# Mutational analysis of a nanobody designed against a MoaD/ThiS family protein

Target, a MoaD/ThiS family protein from a Deltaproteobacteria bacterium: MKVRVQFHGILADWMGRTRAEIELPEGGTFADLLSEIKNRFRSAMPPQLKNKDQETFNRALWAMRGKEKLSDPDARLSEGDEVQFFLSLAGG

Starting nanobody (VHH): QVQLVESGGGLVQAGGSLRLSCAASGSTFDILIMGWYRQAPGKQRDFLAVIFIDGSTEYADSVKGRFTISRDNAKNTAYLQMNSLKVEDTAVYYCAAIPEENLDEYYWGQGTQVTVSS

Here is the predicted structure of the unmutated complex.
Amino acid sequence: MKVRVQFHGILADWMGRTRAEIELPEGGTFADLLSEIKNRFRSAMPPQLKNKDQETFNRALWAMRGKEKLSDPDARLSEGDEVQFFLSLAGG
Amino acid sequence: QVQLVESGGGLVQAGGSLRLSCAASGSTFDILIMGWYRQAPGKQRDFLAVIFIDGSTEYADSVKGRFTISRDNAKNTAYLQMNSLKVEDTAVYYCAAIPEENLDEYYWGQGTQVTVSS
């Protein structure tokens, strides 16, 4: 199934694009999406993000599907979902 | 443009409680993600709590169980209830907002001082 993602702010600069289409297995979850984003864009990320474990990486990003905050790693995604990613407000 | 005004800061003894308020104007409040941060002198601004449009919340580990973020859409106001305050909680507390329509835009209040004495 295909999920569209949008990257906002400096995250778009890091990923080298504002949008991407991510292929997931049927029944793919939010955790699967985050893992795929980390793996696909790892080389573009700054060291303090790309060398983190998956849990720490997941906490660095906030994700919205419409008005819904996606935070449950087991939340199921559907074909054609659009997920907007932006950095958490956690300061530097 | 969104404008944020914090209130409710002050001097409190350790173990005490304060409730901070953040009044928002210049945008529809129910499309704002609202957050609280703090900055002690010489330190970085630290994340404390966020409340999303769907009402879900996240907290920094350092304040879980002591601080509670909430929102009142009818009053265009977000709150931070701070209980069991410690001297280490002394800082300037900032409200933040992110509009759903533009997740690149972060708006900040001017801050309110919280001082916790032993």
């Amino acid at each position: 199934m295909k999920v569209r993602v949008q990257f906002h702010g400096i995250l778009a600069d890091w990923m080298g694009r504002t949008r991407a289409e991510i292929e997931l297995p049927e029944g793919g979850t939010f955790a699967d999406l985050l893992s795929e984003i980390k793996n696909r864009f790892r080389s573009a990320m700054p060291p303090q993000l790309k060398n983190k474990d998956q849990e720490t990486f997941n906490r660095a990003l906030w994700a919205m599907r419409g008005k819904e905050k996606l935070s449950d790693p087991d939340a199921r995604l559907s074909e054609g979902d659009e997920v907007q990613f932006f950095l958490s407000l956690a300061g530097g | 443009q969104v404008q944020l005004v914090e209130s409710g800061g002050g001097l409190v003894q350790a173990g005490g409680s304060l409730r901070l308020s953040c009044a928002a104007s210049g945008s529809t409040f129910d499309i704002l993600i609202m957050g609280w941060y703090r900055q002690a002198p010489g330190k970085q601004r630290d994340f404390l709590a966020v409340i999303f449009i769907d009402g879900s919340t996240e907290y920094a580990d350092s304040v879980k169980g002591r601080f509670t973020i909430s929102r009142d859409n009818a009053k265009n106001t977000a709150y931070l209830q701070m209980n069991s305050l410690k001297v280490e909680d002394t800082a300037v507390y900032y409200c933040a907002a992110i509009p759903e329509e533009n997740l690149d835009e972060y708006y900040w209040g001017q801050g309110t001082q919280v001082t916790v004495s032993s």

The site combined strand residues H8, W62, Q84 and F86 of the target with its helical L89 and A90 and its loop residues G9, K67, E68 and K69. The binder's CDR2 faced W62 and the K67–K69 loop, its CDR3 reached H8, F86 and L89, and framework residues Y37 and F47 lay against the helix. Residues are numbered sequentially along each chain, not by an antibody scheme.

All structures and outcomes below are model predictions, and none was tested experimentally. Each mutant was made from, and compared with, the best design up to that point, called the parent sequence. All mutations were in the binder.

## 1. D54->W

In CDR2, D54 lay against target E68 and hydrogen-bonded to the backbone of target K69. Tryptophan was strongly disfavored by the calculation. The mutant could not be placed reliably on the target, possibly because a bulky indole cannot reproduce the backbone bond of a short carboxylate.

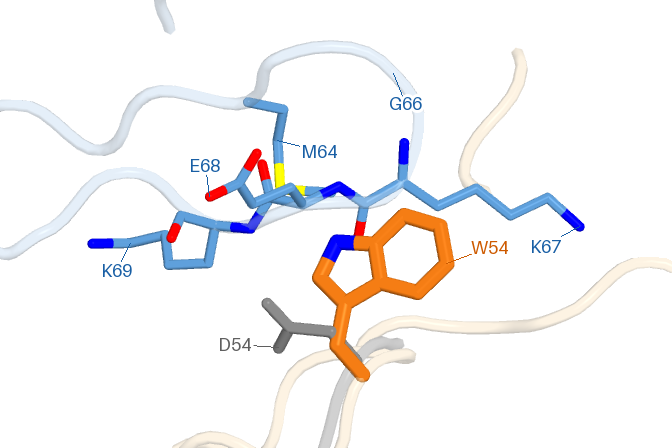
D54->W overlaid on the parent pose near target K67, E68 and K69, with the old side chain in gray, the new one in orange and target residues in blue. Each close-up shows one of several predicted models, with close polar atoms joined by dashes; the text counts only contacts that most of the models share.

## 2. E100->R

E100, in CDR3, touched target K67. The calculation strongly disfavored reversing its charge. No dependable binding mode emerged, and repulsion between the arginine and the target lysine is a plausible cause.

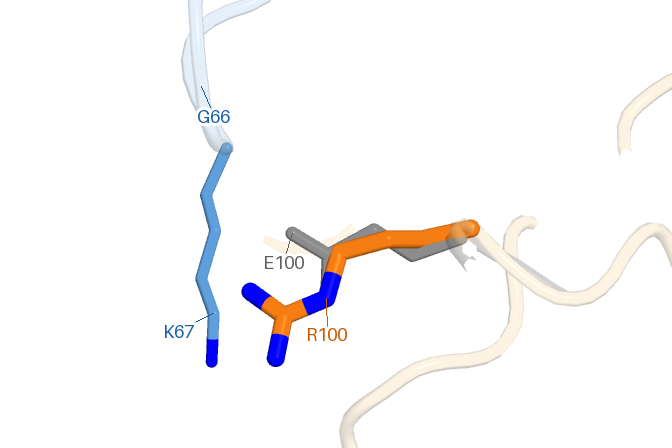
E100->R overlaid on the parent pose beside target G66 and K67.

## 3. F52->W

The CDR2 residue F52 packed against target W62 and K69. Enlarging it to tryptophan was heavily disfavored. The model found no convincing complex, which suggests that the space between these target side chains suits a phenyl ring but not the wider indole.

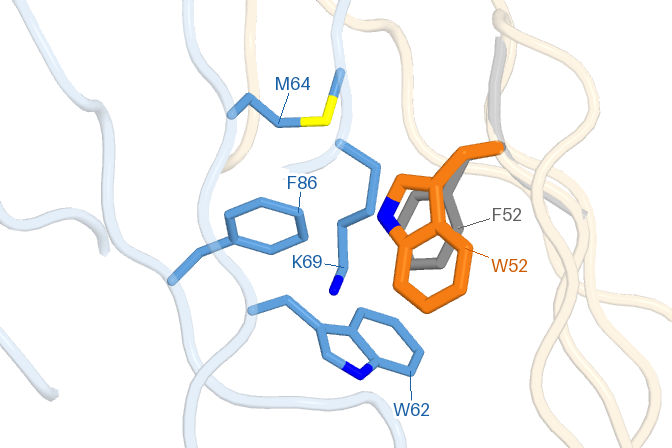
F52->W overlaid on the parent pose among target W62, M64, K69 and F86.

## 4. S56->R

S56, also in CDR2, only grazed target K69. Arginine here was disfavored by a wide margin. The mutant's placement was uncertain, perhaps because it brought a positive charge next to the lysine that formed a salt bridge with binder E58.

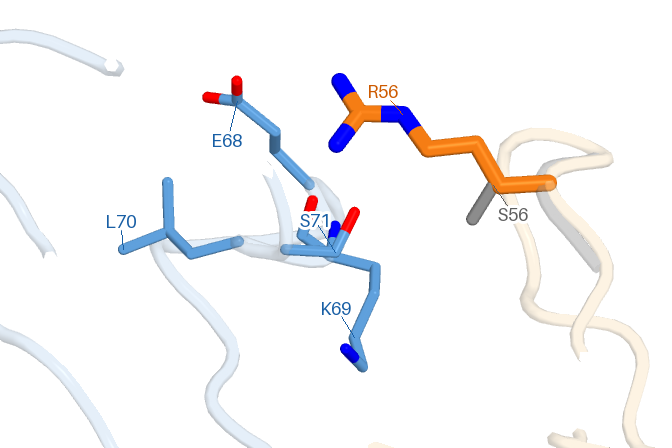
S56->R overlaid on the parent pose near target E68, K69, L70 and S71.

## 5. P99->G

P99 sat in CDR3 and had no persistent contact with the target. Glycine was favored by the calculation, and P99->G was carried into the parent sequence.

G99 made no persistent contact either, but the interface shifted around it. In CDR1, D30 gained packing and a salt bridge with target K67, and L32 met target M64. Binder F47 lost its packing on target W62, as did binder E100 on K67. Removing the proline's backbone constraint may have let the loops settle differently, so the benefit was probably indirect.

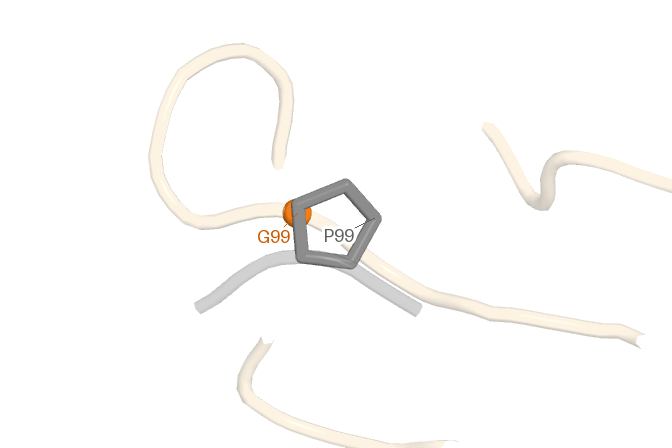
P99->G, with no target residue close enough to be drawn.

## 6. D104->H

D104, in CDR3, packed on target H8 and hydrogen-bonded to both H8 and the backbone of target G9. The calculation came out strongly against histidine. No reliable pose remained, probably because an imidazole lacks the charge and geometry that let the carboxylate engage both partners.

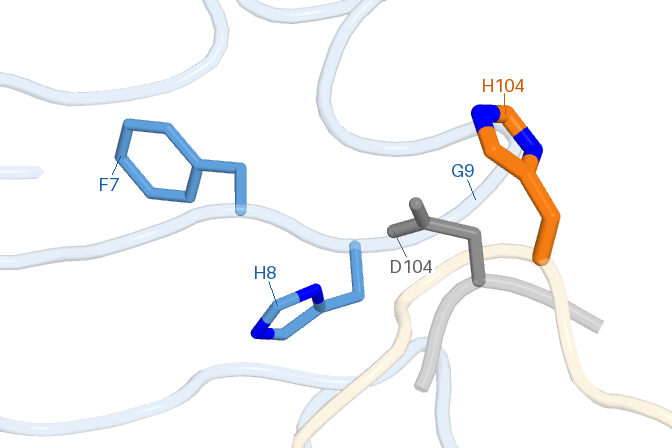
D104->H overlaid on the parent pose beside target F7, H8 and G9.

## 7. I53->T

I53 of CDR2 rested against target K67. Threonine, which keeps the branched shape but is smaller and polar, was strongly disfavored. The complex could not be modelled with confidence. The isoleucine may provide nonpolar cover for the lysine's hydrocarbon chain, although that contact alone hardly explains so large an effect.

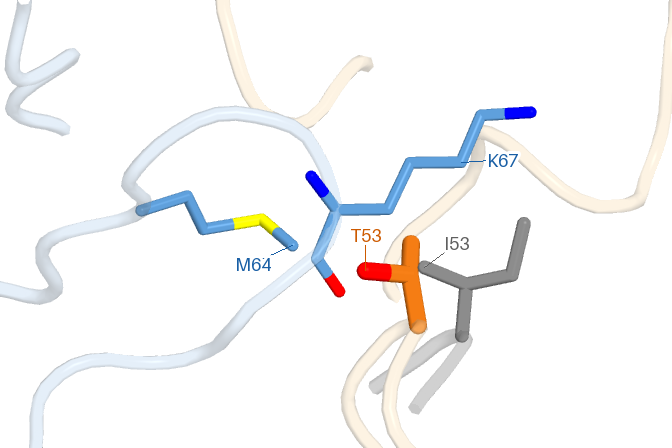
I53->T overlaid on the parent pose near target M64 and K67.

## 8. D54->Q

Binder D54 still touched target E68 and bonded to the K69 backbone. The longer, neutral glutamine was disfavored by the calculation. Q54 packed on K69 but kept neither original contact, and binder S56 lost its own packing on K69. Simple contact with the lysine apparently did not make up for the backbone bond.

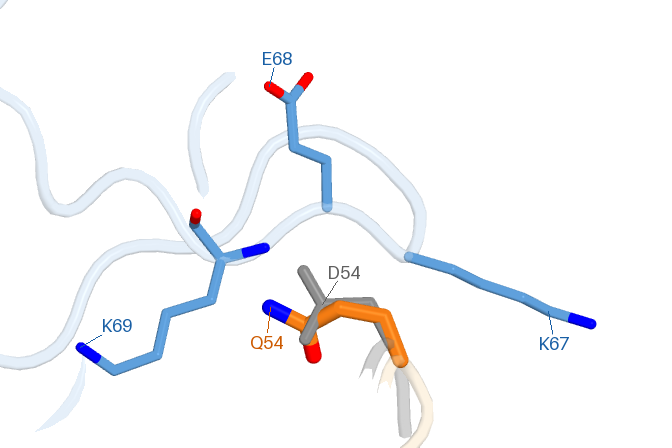
D54->Q beside target K67, E68 and K69.

## 9. D104->S

This mutant shortened D104, the binder's hydrogen-bonding partner for target H8 and G9, to serine. It was strongly disfavored, and the model gave no trustworthy placement. With both a larger and a smaller polar residue faring badly, the position appeared to depend on the carboxylate and its reach.

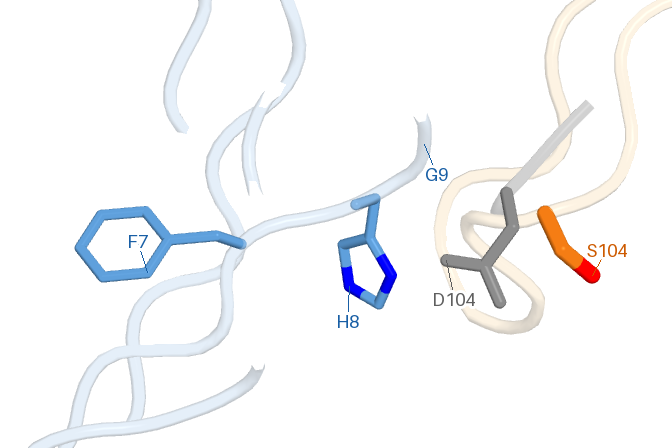
D104->S overlaid on the parent pose beside target F7, H8 and G9.

## 10. D54->N

Asparagine preserved the size of D54, which contacted target E68 and the K69 backbone, while removing its charge. The calculation disfavored the change. N54 only brushed target K67 and K69, and the backbone bond was gone. Shape alone therefore seemed insufficient, and the negative charge probably matters in this lysine-flanked loop.

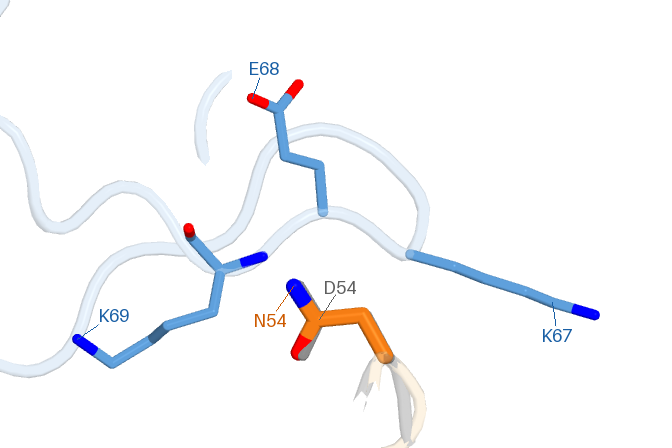
D54->N beside target K67, E68 and K69.

## 11. D54->W

Tryptophan again replaced D54 at its contact with target E68 and K69, this time in the parent sequence carrying G99. It was strongly disfavored, as before. The pose was again unreliable, so the change in CDR3 had evidently not made this part of CDR2 tolerant of an indole.

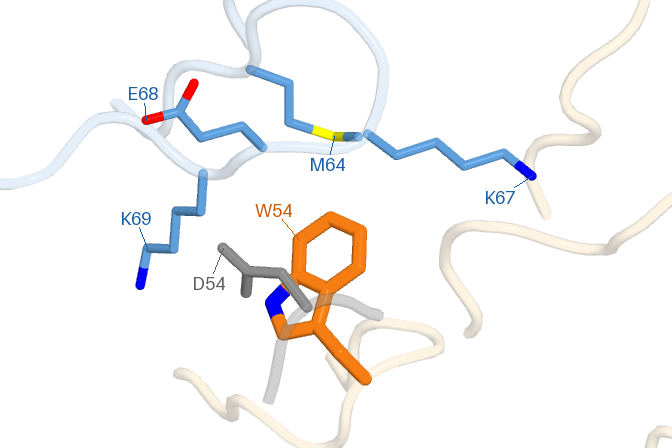
D54->W near target M64, K67, E68 and K69.

## 12. F52->W

F52, still packed on target W62 and K69, was also mutated to tryptophan in the G99 background. The calculation disfavored it heavily here too. No credible complex was obtained, which supports the inference of a tight fit around the phenyl ring.

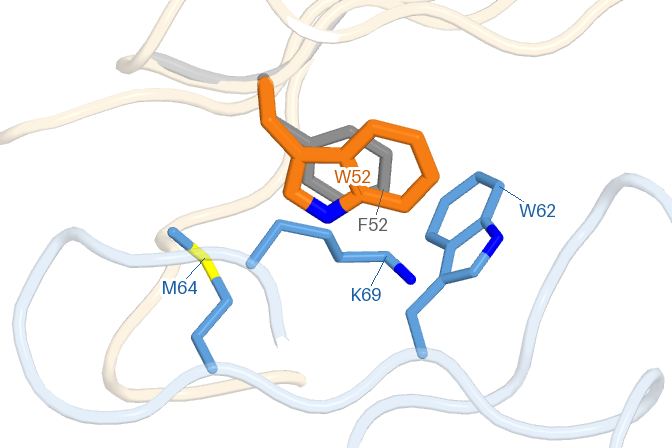
F52->W overlaid on the parent pose among target W62, M64 and K69.

## 13. E58->L

E58, in CDR2, packed on and hydrogen-bonded to target W62 and formed a salt bridge with target K69. Leucine was strongly disfavored by the calculation. The binding mode became uncertain. A nonpolar side chain might still pack on the tryptophan, but it can supply neither polar interaction, which probably accounts for the loss.

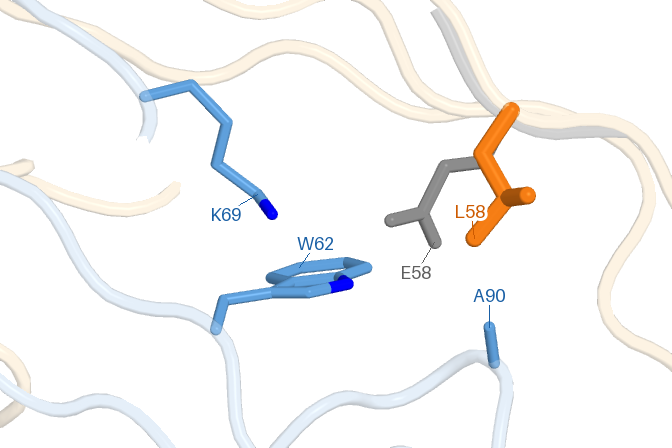
E58->L overlaid on the parent pose near target W62, K69 and A90.

## 14. Y106->W

Y106, in CDR3, packed on target L89 and hydrogen-bonded to the backbone of target L87. The calculation favored tryptophan, and Y106->W joined P99->G in the parent sequence.

W106 gave up the backbone bond, stayed on L89 and also reached target W62. The larger ring system probably covered more of this hydrophobic surface, and the added packing appears to have outweighed the lost hydrogen bond.

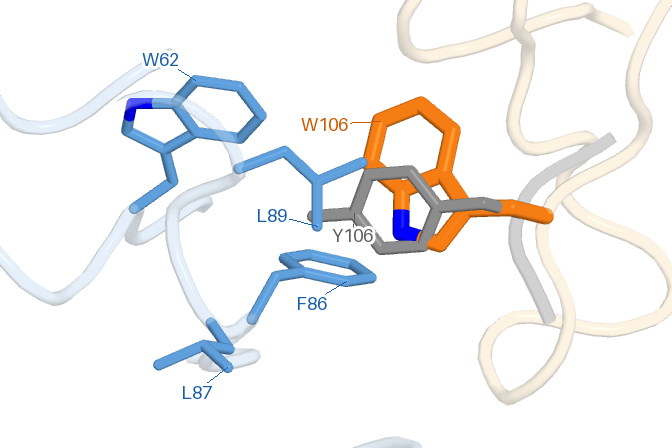
Y106->W among target W62, F86, L87 and L89.

## 15. E58->R

Arginine reversed the charge of E58, which linked the binder to target W62 and K69. This mutant was disfavored by a large margin. R58 lay close to K69, so a pair of like charges took the place of the salt bridge. Together with the leucine mutant, this pointed to a need for an acidic side chain.

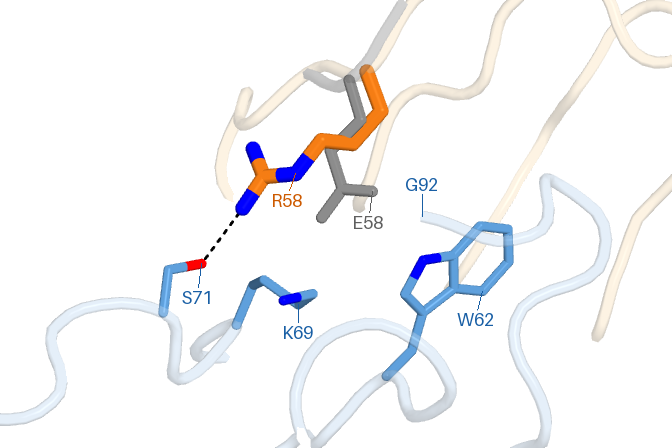
E58->R near target W62, K69, S71 and G92.

## 16. E100->D

In this parent sequence, E100 made only marginal contact with target K67. Shortening it to aspartate was disfavored by the calculation. D100 had no lasting target contact, and binder D30 lost its packing on K67. Since the charge was unchanged, the longer glutamate may help to organize the groups around that lysine, but the contacts give only a partial explanation.

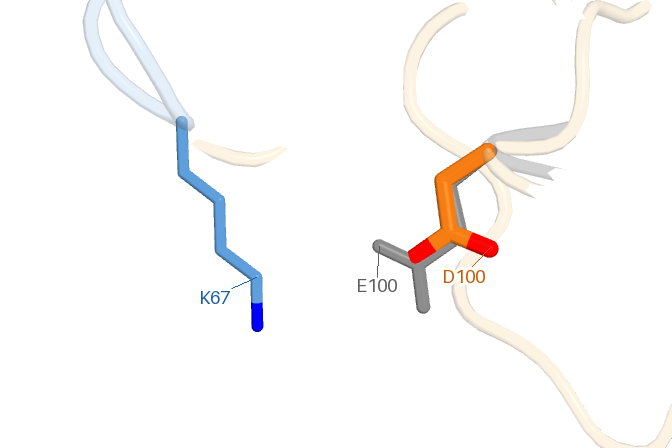
E100->D with target K67.

## 17. D54->K

Lysine was placed at D54, the binder's contact with target E68 and the K69 backbone. The calculation strongly disfavored it, and no well-defined pose was found. The nearby E68 might have offered a salt bridge, but the new lysine would also sit near target K67 and K69. Like the other replacements here, it removed the carboxylate that seems to hold this loop.

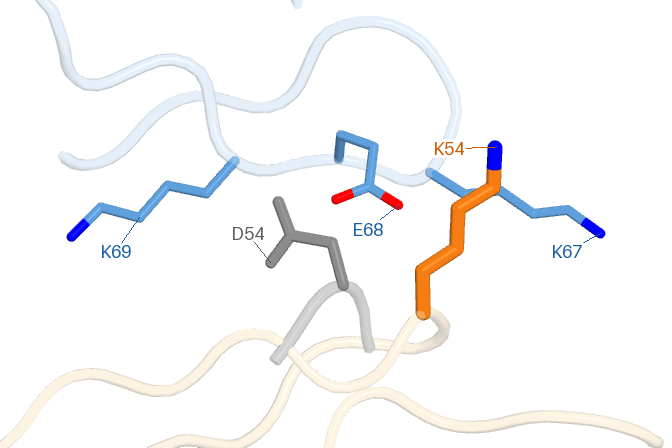
D54->K overlaid on the parent pose beside target K67, E68 and K69.

## 18. S56->Y

Binder S56 now packed against target K69. Tyrosine was neither favored nor disfavored to any clear degree, and the parent sequence was retained. Y56 packed on K69 and extended to target S71, while the salt bridge between binder E58 and K69 was lost. The gain and loss may have cancelled. Because a large neutral residue was tolerated, the earlier arginine more likely suffered from its charge than from its size.

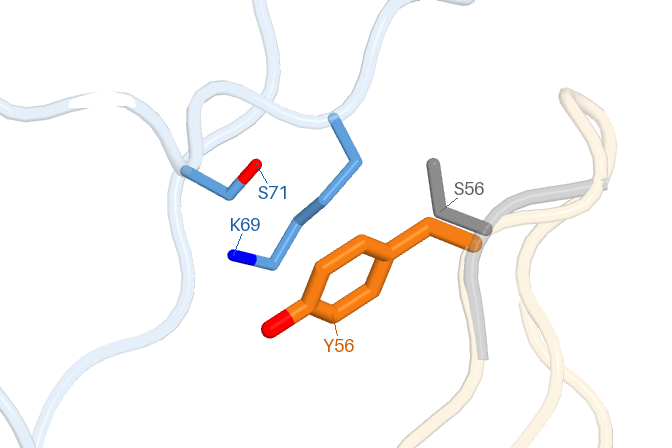
S56->Y beside target K69 and S71.

## 19. I98->W

I98, in CDR3, packed on target F86. Tryptophan was strongly disfavored by the calculation.

W98 contacted target H8, Q84 and F86, but binder L103 lost its packing on H8 and Q84, and binder E58 lost its hydrogen bond to target W62. New contacts did not compensate: D104 gained a hydrogen bond to target Q6 and a salt bridge with target R19, and W106 packed on F86. The indole probably displaced L103 and shifted an interface that already fitted.

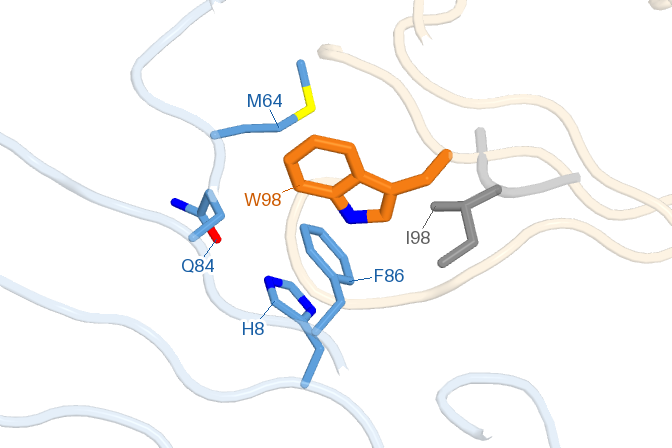
I98->W among target H8, M64, Q84 and F86.

## The final design

The best design was P99->G/Y106->W. The calculation strongly favored it over the starting nanobody, and its predicted interface was moderately confident.

Final sequence: QVQLVESGGGLVQAGGSLRLSCAASGSTFDILIMGWYRQAPGKQRDFLAVIFIDGSTEYADSVKGRFTISRDNAKNTAYLQMNSLKVEDTAVYYCAAIGEENLDEWYWGQGTQVTVSS

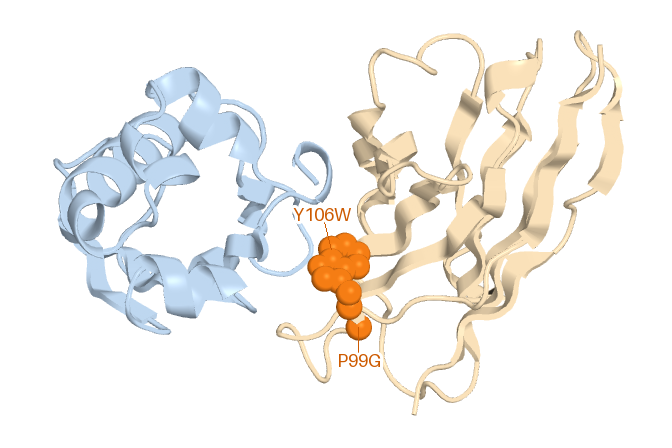
The final complex, with the target in pale blue, the binder in pale orange and the side chains that differ from the start as orange spheres.

## What the predictions favor at this site

The predictions favor a nonpolar core over target W62, M64, F86 and L89. In the final model, binder I33, F47, V50, F52 and W106 surrounded W62, while I33, I98 and L103 covered F86. Binder Y37, F47, W106 and W108 packed on L89. Extra aromatic bulk was favored at position 106, where it spanned W62 and L89, but phenylalanine was preferred to tryptophan at 52, and isoleucine at 98.

Around this core, the predictions favor well-placed carboxylates on the binder: D54 for the backbone of target K69, E58 for W62 and the K69 side chain, and D104 for H8 and G9. Every replacement tried at these positions was disfavored, even asparagine for D54. Near target K67, isoleucine was preferred to threonine at 53 and glutamate to aspartate at 100. Glycine was favored over proline at 99, a change accompanied by a salt bridge from binder D30 to K67.

The predictions argue against positive charge facing the target's K67–K69 loop, whether at binder position 54, 56, 58 or 100. They also argue against large side chains that gain contacts by displacing those of their neighbors.